# Editing a minibinder against an archaeal ACT domain-containing protein

Target sequence: MHKVDVVKLDSKGRILIPIDIRKTLGLREGMYLLLVADSERNEVRLTPFIDSGVKLARITVGLKDAPGALARIAGILAEIGVDLLFSESRTIRRGEEAEWIAVADLTNCNLDLDTMKEKLLADGRAISVRIEVYK

Starting binder sequence: RLSKFSRLRILVMRFKDEETGKSANVIMNPRKDEMYIYSDDEELKERYKEMAEEILEVLKKHQ

Computed backbone of the complex, before any changes:
């Protein structure tokens, strides 16, 4: 069953999602939504993304731009219970240097930050690792 | 129940090539075996699709 309503943009480009739609989708204050703009169809899709109250960290990894390198890092994080939410991989110099930045949910990770960093450097073969927990 | 968004486990990955200035965006849900890739550049789309699929397969193994 689809719900239909009409909303108006204000001067700052904001909309108010009607309360009946918010209740149907379980949207609450403090949640983040993923916005995907489809310019071909002239549409914007909003999808619930990040719940409030989770332990978030920003993980920054320097690595060689090589096949399988990023998947190895992602696999280690998944193995230790780190839940990836958003990431950006930048190819700085093809075949040589890349940087990976991730926002991750650490709620289910039972390792301290130093142990996580050591695993990424050793098993993950990262060149550099920085982990910053959000307040 | 109230933490239903954490159960969706949607991962957004952006891939940027600093040498060309072009990018691709990937939205994946390893629990549902779903992946979508968006880019205005078809060559970049194909290149990062393979990388994203490798990551998806790795993440699926830990579900």
């Amino acid at each position: 069953m689809h719900k239909v309503d009409v909303v108006k943009l204000d001067s700052k480009g904001r909309i108010l999602i009607p309360i009946d739609i918010r209740k149907t989708l379980g949207l609450r204050e403090g949640m983040y939504l993923l916005l995907v703009a489809d310019s071909e169809r002239n549409e914007v899709r909003l999808t619930p993304f990040i719940d409030s109250g989770v332990k978030l960290a920003r993980i920054t990894v320097g690595l060689k731009d090589a096949p399988g390198a990023l998947a190895r890092i992602a696999g280690i994080l998944a193995e230790i219970g780190v839940d990836l939410l958003f990431s950006e991989s930048r190819t700085i110099r093809r075949g040589e240097e890349a940087e990976w930045i991730a926002v991750a949910d650490l709620t289910n990770c039972n390792l301290d930050l130093d142990t996580m960093k050591e695993k990424l450097l050793a098993d993950g073969r990262a060149i550099s690792v920085r982990i910053e927990v959000y307040k | 129940r109230l933490s239903k968004f954490s159960r969706l486990r949607i991962l957004v990955m952006r891939f940027k090539d600093e040498e060309t200035g072009k990018s691709a965006n990937v939205i994946m849900n390893p629990r549902k075996d779903e992946m979508y890739i968006y880019s205005d550049d078809e060559e970049l789309k194909e290149r990062y699709k393979e990388m994203a699929e490798e990551i998806l397969e790795v993440l699926k193994k830990h579900q």

All structures and binding effects here are model predictions, and experiments might show something different.

## The first strand and the loop after it

Should Lys16→Ile + Ile55→Val be considered a gain-of-binding variant? Yes, it is predicted to gain binding, and it becomes the template. On the binder's first strand, Ile16 keeps lysine's backbone hydrogen bonds and still lies against target Glu88 and Arg90, without putting a positive charge beside that arginine. In the second helix, Val55 meets target Leu70 and Ala71 as isoleucine did. Either edit could be responsible.

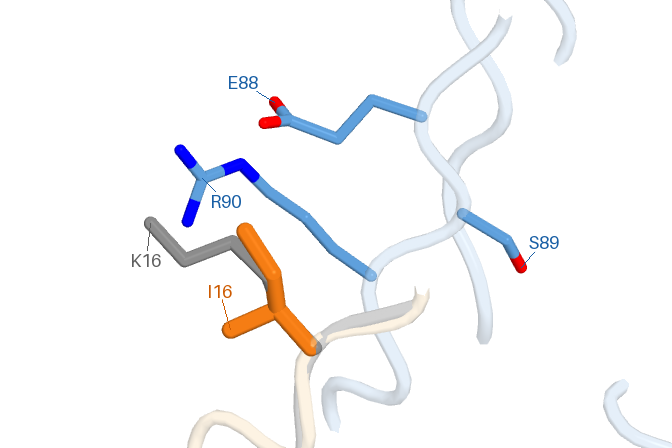
Lys16→Ile beside target Glu88, Ser89 and Arg90, with the old side chain gray, the new one orange and target residues blue. Each close-up shows one of several predicted models, with close polar atoms joined by dashes; the text follows the consensus of the predictions, so the two can differ.

Is Val12→Ile + Glu19→Gly a stronger binder, a weaker binder or no change? No change is predicted, so the template stays. Strand residue Ile12 covers the same hydrophobic target residues as valine: Leu34, Phe49 and Phe86. Loop residue Glu19 only brushes the target here, so glycine probably gives up little.

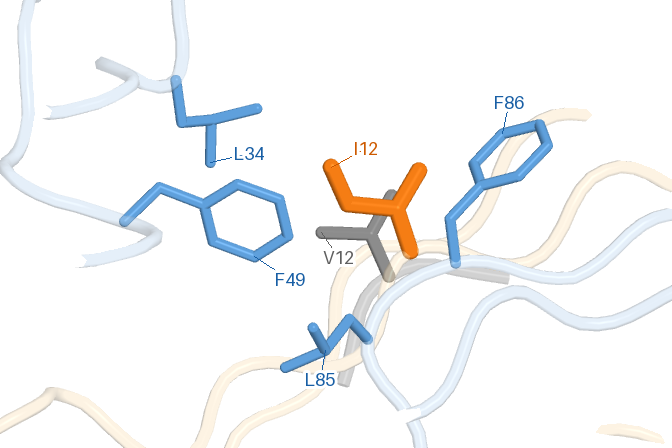
Val12→Ile with target Leu34, Phe49, Leu85 and Phe86.

Does Arg14→Glu + Val55→Ile raise binding? It doesn't; predicted binding falls. The strand keeps its backbone bonds, but Arg14's salt bridge to target Glu88 gives way to two neighboring negative charges. Repulsion is a likely cause, though the return to Ile55 may contribute.

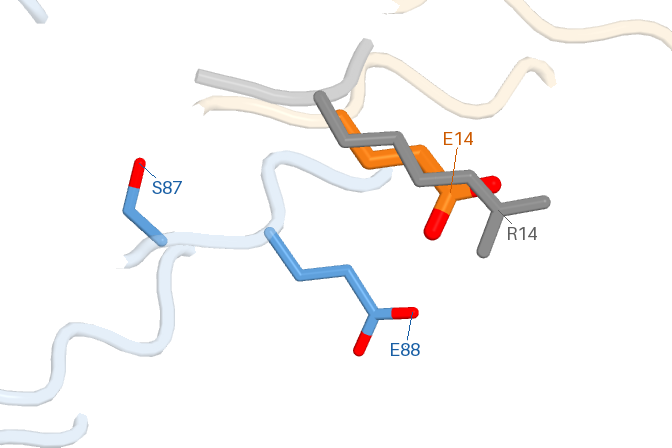
Arg14→Glu with target Ser87 and Glu88.

Does Glu18→Leu count as a gain-of-binding variant? Yes, modelled binding improves, and the edit is carried forward. This loop position loses a salt bridge to target Arg90 but still rests against Arg90, Thr91 and Ile92. Binder Glu19 also gains a hydrogen bond to the backbone of target Arg94. Nonpolar packing seems worth more here than the exposed charge pair.

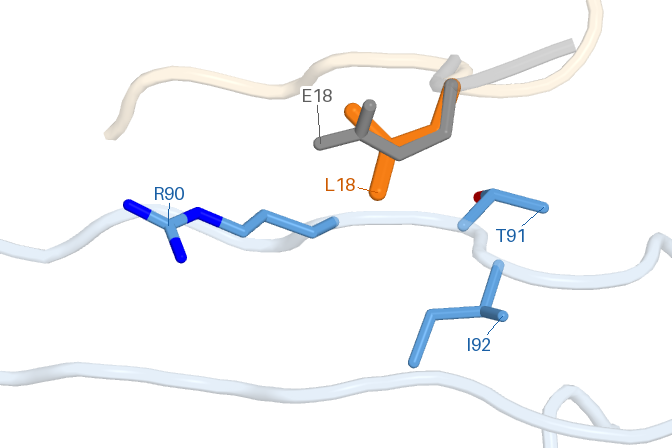
Glu18→Leu with target Arg90, Thr91 and Ile92.

## The helices and the strand between them

Where does Lys4→Leu + Val12→Arg + Val58→Ala + His62→Tyr belong: stronger, weaker or unchanged? It is a stronger binder in the prediction, and the new template. Leu4, in the first helix, newly grazes target Ile50, while binder Phe5 settles against target Thr47, Phe49 and Leu85. Arg12 gives up valine's hydrophobic contacts but stays backbone-bonded to target Ser87. In the second helix, Ala58 keeps target Ala71 but loses Gly75, and Tyr62 takes over histidine's place on Ala78 and Glu79. No single edit can be credited.

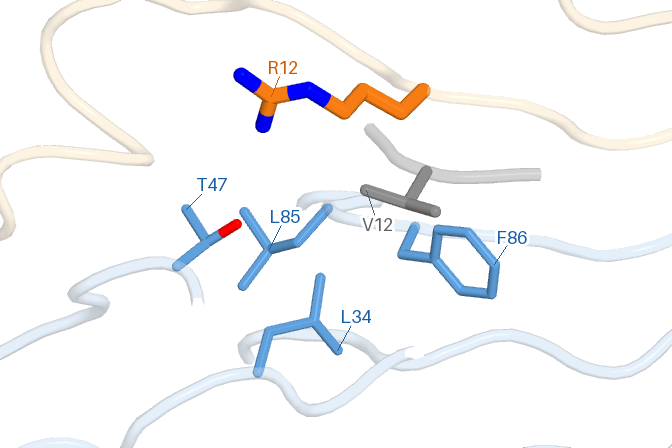
Val12→Arg with target Leu34, Thr47, Leu85 and Phe86.

Does Gly21→Lys + Ala58→Thr raise binding? It doesn't; predicted binding is flat, and neither edit is kept. Lys21, on the second strand, adds a salt bridge to target Glu40, while Thr58 touches target Ala71 more lightly than alanine did. The effects may be small or may cancel.

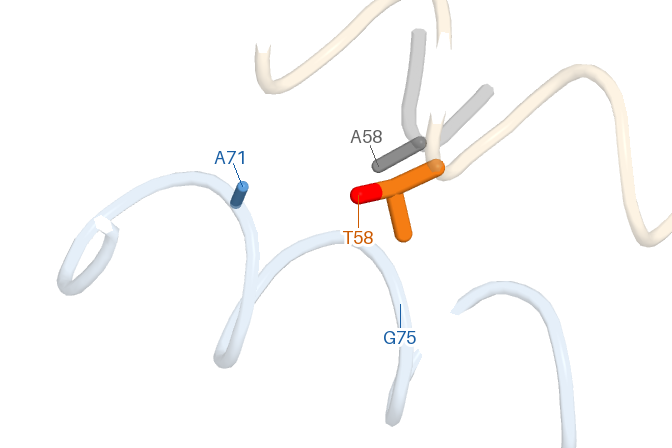
Ala58→Thr with target Ala71 and Gly75.

Is Arg14→Asn + Glu43→Trp a gain-of-binding variant? No, it is expected to lose binding. Asn14 lies against target Phe86 and Glu88 but cannot form arginine's salt bridge. Trp43, in the second helix, likewise trades a salt bridge with target Arg94 for packing. These losses may outweigh the charge pairs that appear elsewhere.

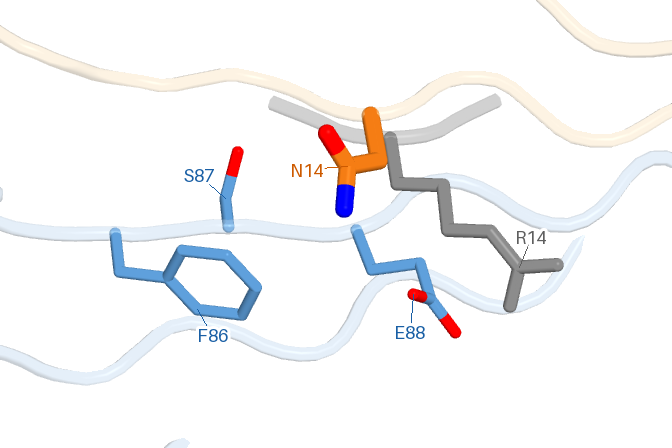
Arg14→Asn with target Phe86, Ser87 and Glu88.

Which bin fits Phe5→Ser: stronger, weaker or no change? No change, by prediction. The first helix loses its aromatic contact with target Thr47, Phe49 and Leu85, and serine merely skims Ile50. That patch apparently contributes little, though the template retains Phe5.

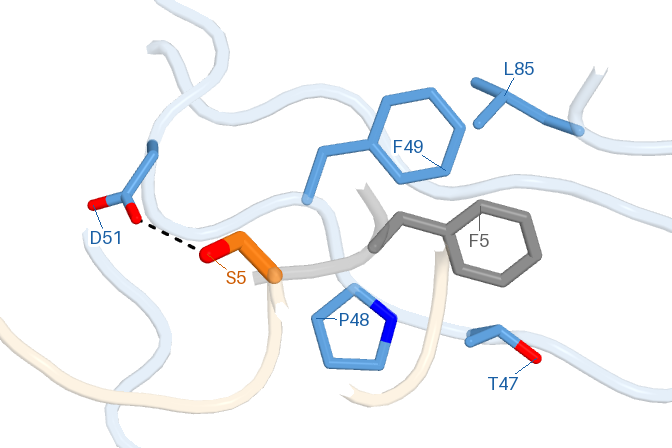
Phe5→Ser with target Thr47, Pro48, Phe49, Asp51 and Leu85.

Does Phe5→Ala + Ile16→Val increase binding? It doesn't; modelled binding holds level, and the template stands. Ala5 makes no lasting contact, again suggesting the ring is dispensable. Val16 no longer reaches target Arg90 but preserves the Glu88 contact and the backbone bonds, which may be enough.

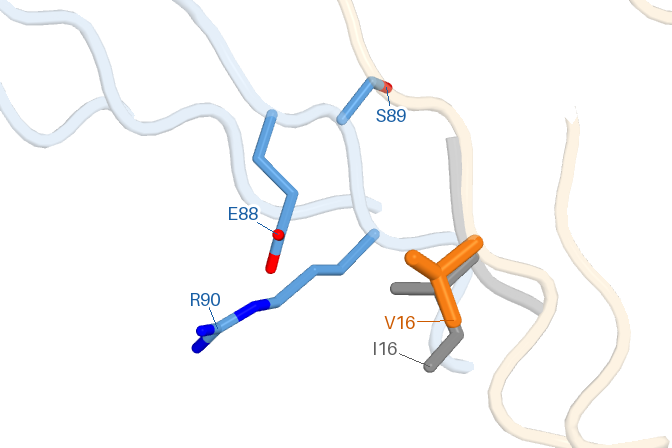
Ile16→Val with target Glu88, Ser89 and Arg90.

Should Leu4→Met + Asp17→Ala be considered a gain-of-binding variant? No, it loses predicted binding. Met4 grazes target Pro48 instead of Ile50, and Ala17, at the end of the first strand, loosens aspartate's contact with target Thr91. Binder Phe5 also slips off its patch, but since removing that ring was tolerated, the contacts offer no clear explanation.

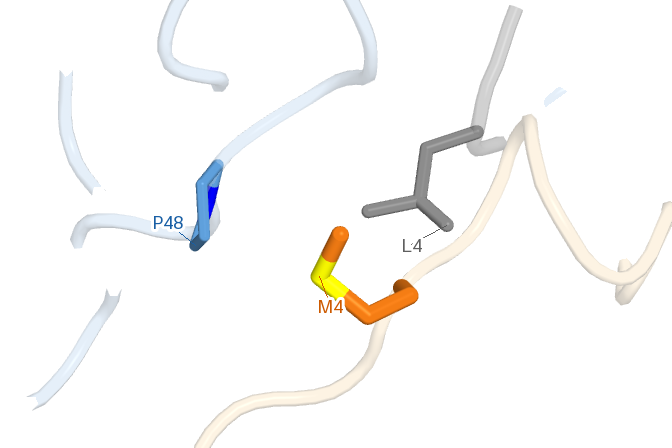
Leu4→Met near target Pro48, with the old binder laid onto the new pose.

## The second helix and its surroundings

Is Glu50→Lys stronger, weaker or unchanged? It is predicted to be unchanged, and is not adopted. Neither side chain at this second-helix position engages the target, which probably explains why reversing the charge is tolerated.

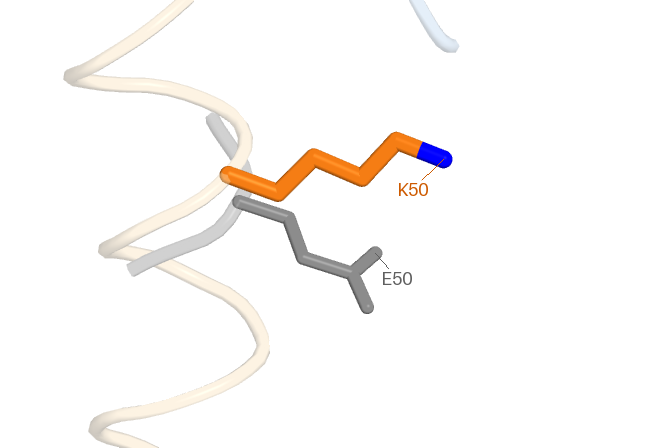
Glu50→Lys, with no target residue near enough to be drawn.

Does Leu44→Ile + Met51→Gln raise binding? It does in the model, and both edits join the template. Both sit in the second helix, where position 44 stays clear of the target. Met51 only brushed target Asp65, whereas Gln51 also lightly touches Leu70 and Ser89. A polar amide may suit this partly polar spot, but such faint contacts hardly explain the gain.

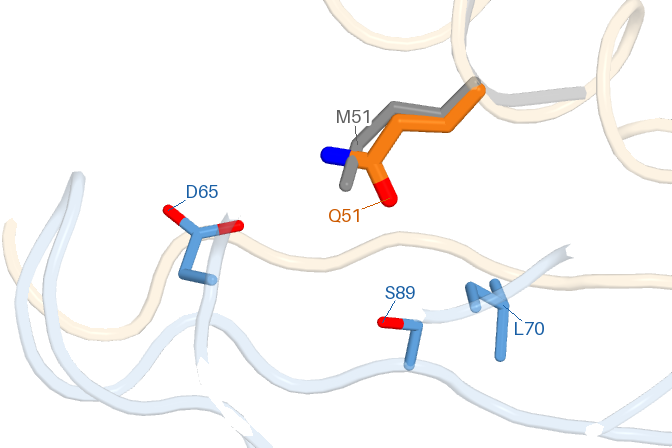
Met51→Gln with target Asp65, Leu70 and Ser89.

Is Glu19→Arg + Ala58→Leu a gain-of-binding variant? No, computed binding drops. Arg19 loses glutamate's hydrogen bond to the backbone of target Arg94 and brings positive charge toward an arginine-rich loop. Leu58 reaches target Gly75 as well as Ala71, but may be bulky for that close helix contact. Either could be costly.

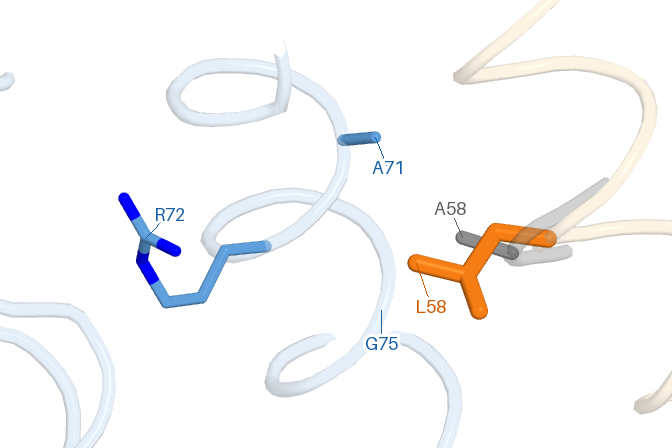
Ala58→Leu with target Ala71, Arg72 and Gly75.

How does Met13→Glu + Glu19→Phe + Glu54→Arg + Val55→Phe sort: stronger, weaker or unchanged? It is predicted to be a much weaker binder. No reliable binding arrangement emerges, so the new contacts are unknown. In the template, strand residue Met13 lies near target Leu70 and Trp100, Glu19 and Glu54 bond to the target backbone at Arg94 and Gly68, and Val55 fits against target Leu70 and Ala71. Buried charge, lost bonds and crowding are all plausible causes.

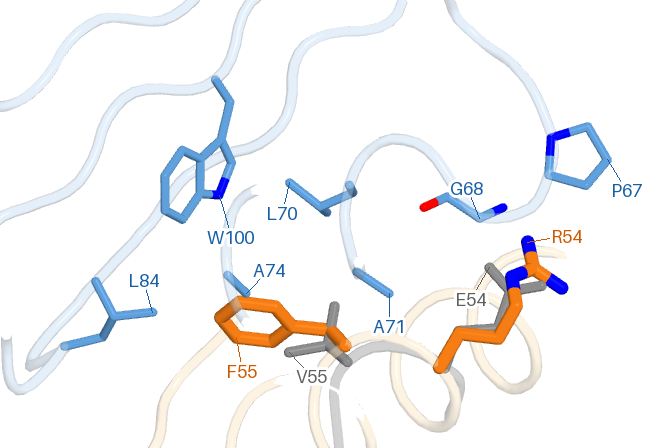
Val55→Phe and Glu54→Arg, laid onto the earlier design's pose, with target Pro67, Gly68, Leu70, Ala71, Ala74, Leu84 and Trp100.

Does Arg7→Gly + Phe15→Tyr + Lys22→His + Arg47→Tyr raise binding? It doesn't; it lowers predicted binding. Positions 7 and 22 stay off the target. In the second helix, Tyr47 removes a like-charge pairing with target Arg94 and hydrogen-bonds to Asp65, which looks favorable. Strand residue Tyr15 keeps phenylalanine's contacts with target Leu70 and Ser89. The contacts don't account for the loss, though a hydroxyl near leucine or a glycine in the first helix could be unfavorable.

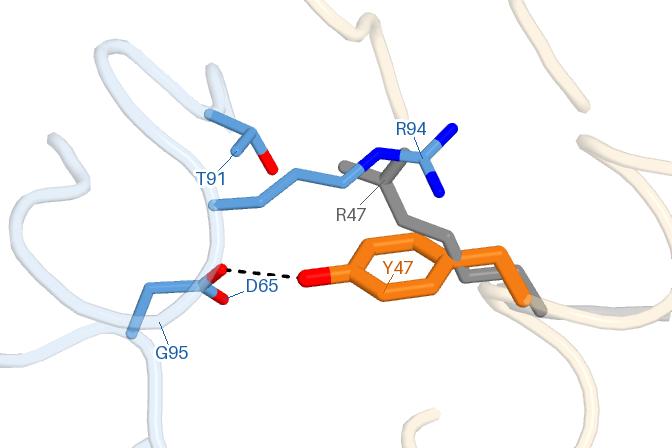
Arg47→Tyr with target Asp65, Thr91, Arg94 and Gly95.

## The strand pairing and the edges of the site

Does Phe5→Ser + Met13→Gln qualify as a gain-of-binding variant? No, predicted binding is neutral, so the template is unchanged. Phe5 has no persistent contact left to lose. Gln13 replaces methionine's light touches with hydrogen bonds to target Ser87 and Trp100, perhaps just repaying the cost of taking an amide out of water.

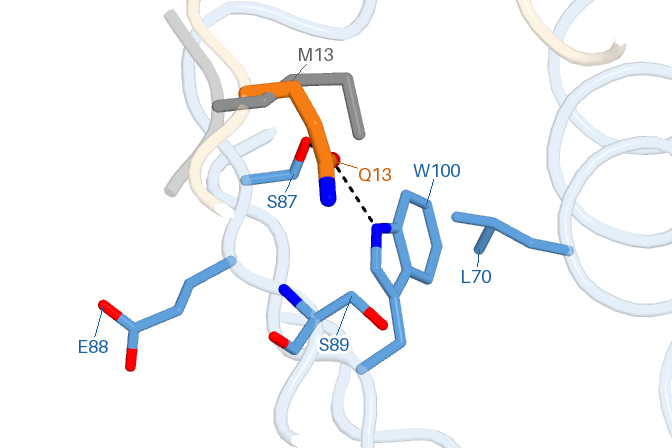
Met13→Gln with target Leu70, Ser87, Glu88, Ser89 and Trp100.

Is Ser6→Asn + Tyr48→Phe stronger, weaker or no change? The model gives no change, and neither edit stays. Asn6 adds a first-helix contact with target Ile50. In the second helix, Phe48 lacks the hydroxyl that bonded to target Thr91, but binder Arg47 now bonds there and may compensate.

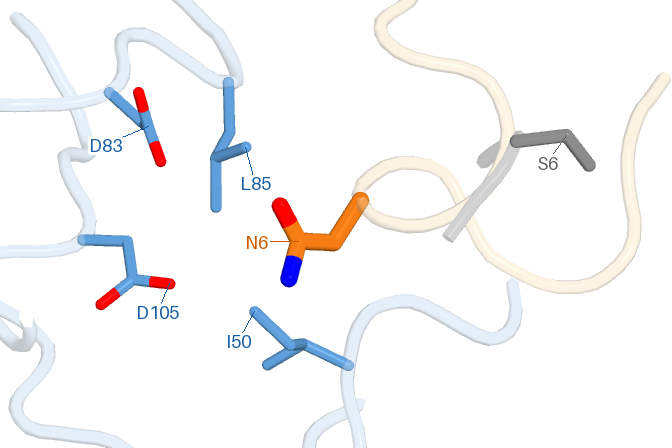
Ser6→Asn with target Ile50, Asp83, Leu85 and Asp105, the old binder laid onto the new pose.

Does Arg1→Phe + Glu19→Met + Glu54→Tyr + Tyr62→Asp raise binding? It doesn't; predicted binding falls sharply. Phe1, at the binder's tip, just reaches target Thr47. Met19 and Tyr54 exchange hydrogen bonds to the target backbone for packing, against Arg93 and Arg94 and against Pro67 and Gly68, respectively. Asp62 puts an acid where tyrosine met target Glu79. Lost bonds and repulsion may both contribute.

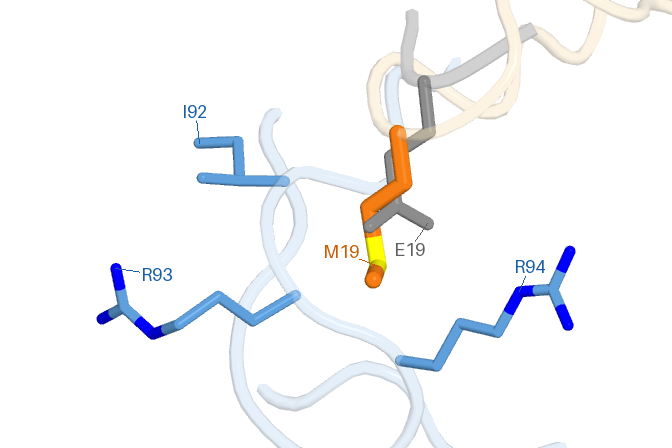
Glu19→Met with target Ile92, Arg93 and Arg94.

Should Leu8→Ala + Met13→Leu + Arg14→Gln + Phe15→Trp be considered a gain-of-binding variant? No, it shows a large predicted loss. Position 8, in the first helix, stays off the target, and Leu13 only skims target Ser87. Gln14 forfeits the salt bridge to target Glu88, while Trp15 puts a larger ring against Leu70 and Ser89. Binder Ile16 and Glu19 lose contacts too, suggesting a disturbed strand, but no edit is isolated.

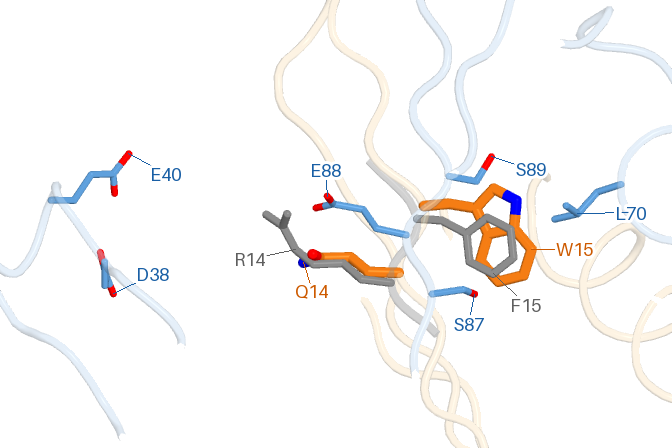
Arg14→Gln and Phe15→Trp with target Asp38, Glu40, Leu70, Ser87, Glu88 and Ser89.

## What this target wants from a binder

The best design carries Lys4→Leu + Val12→Arg + Lys16→Ile + Glu18→Leu + Leu44→Ile + Met51→Gln + Ile55→Val + Val58→Ala + His62→Tyr. It is predicted to bind far better than the starting binder, with a confidently modelled interface.

Final binder sequence: RLSLFSRLRILRMRFIDLETGKSANVIMNPRKDEMYIYSDDEEIKERYKEQAEEVLEALKKYQ

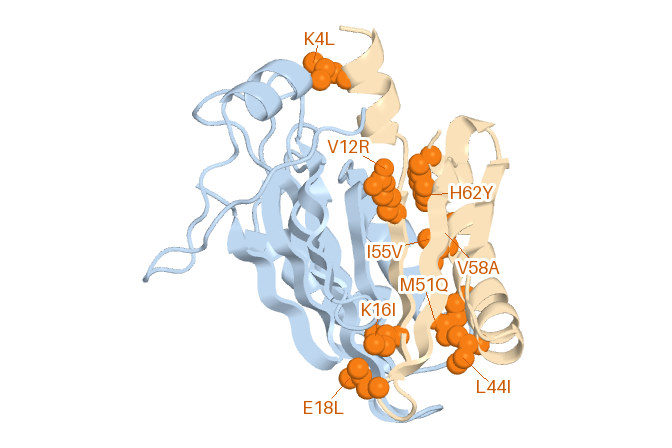
The final complex, with the target pale blue, the binder pale orange and side chains that differ from the start as orange spheres.

The predictions favor a binder strand that pairs, through the backbone of positions 12, 14, 16 and 18, with the target's edge from Leu85 to Thr91. Along it, they favor Leu11 against target Leu84 to Phe86, arginine at 14 opposite Glu88, phenylalanine at 15 against Leu70, and aliphatic side chains at 16 and 18. Leucine at 18 is the only gain traced to one edit.

The binder's second helix covers the target helix with compact Val55 and Ala58, followed by Leu59 and Tyr62. Binder Glu19 and Glu54 hydrogen-bond to the backbone of target loops, while positions 5 and 50 appear tolerant.

The predictions argue against removing the positive charge at 14, enlarging 15, 55 or 58, putting large nonpolar or positive residues at 19 and 54, or placing an acid at 62. These cautions all come from combined edits, so each remains an inference.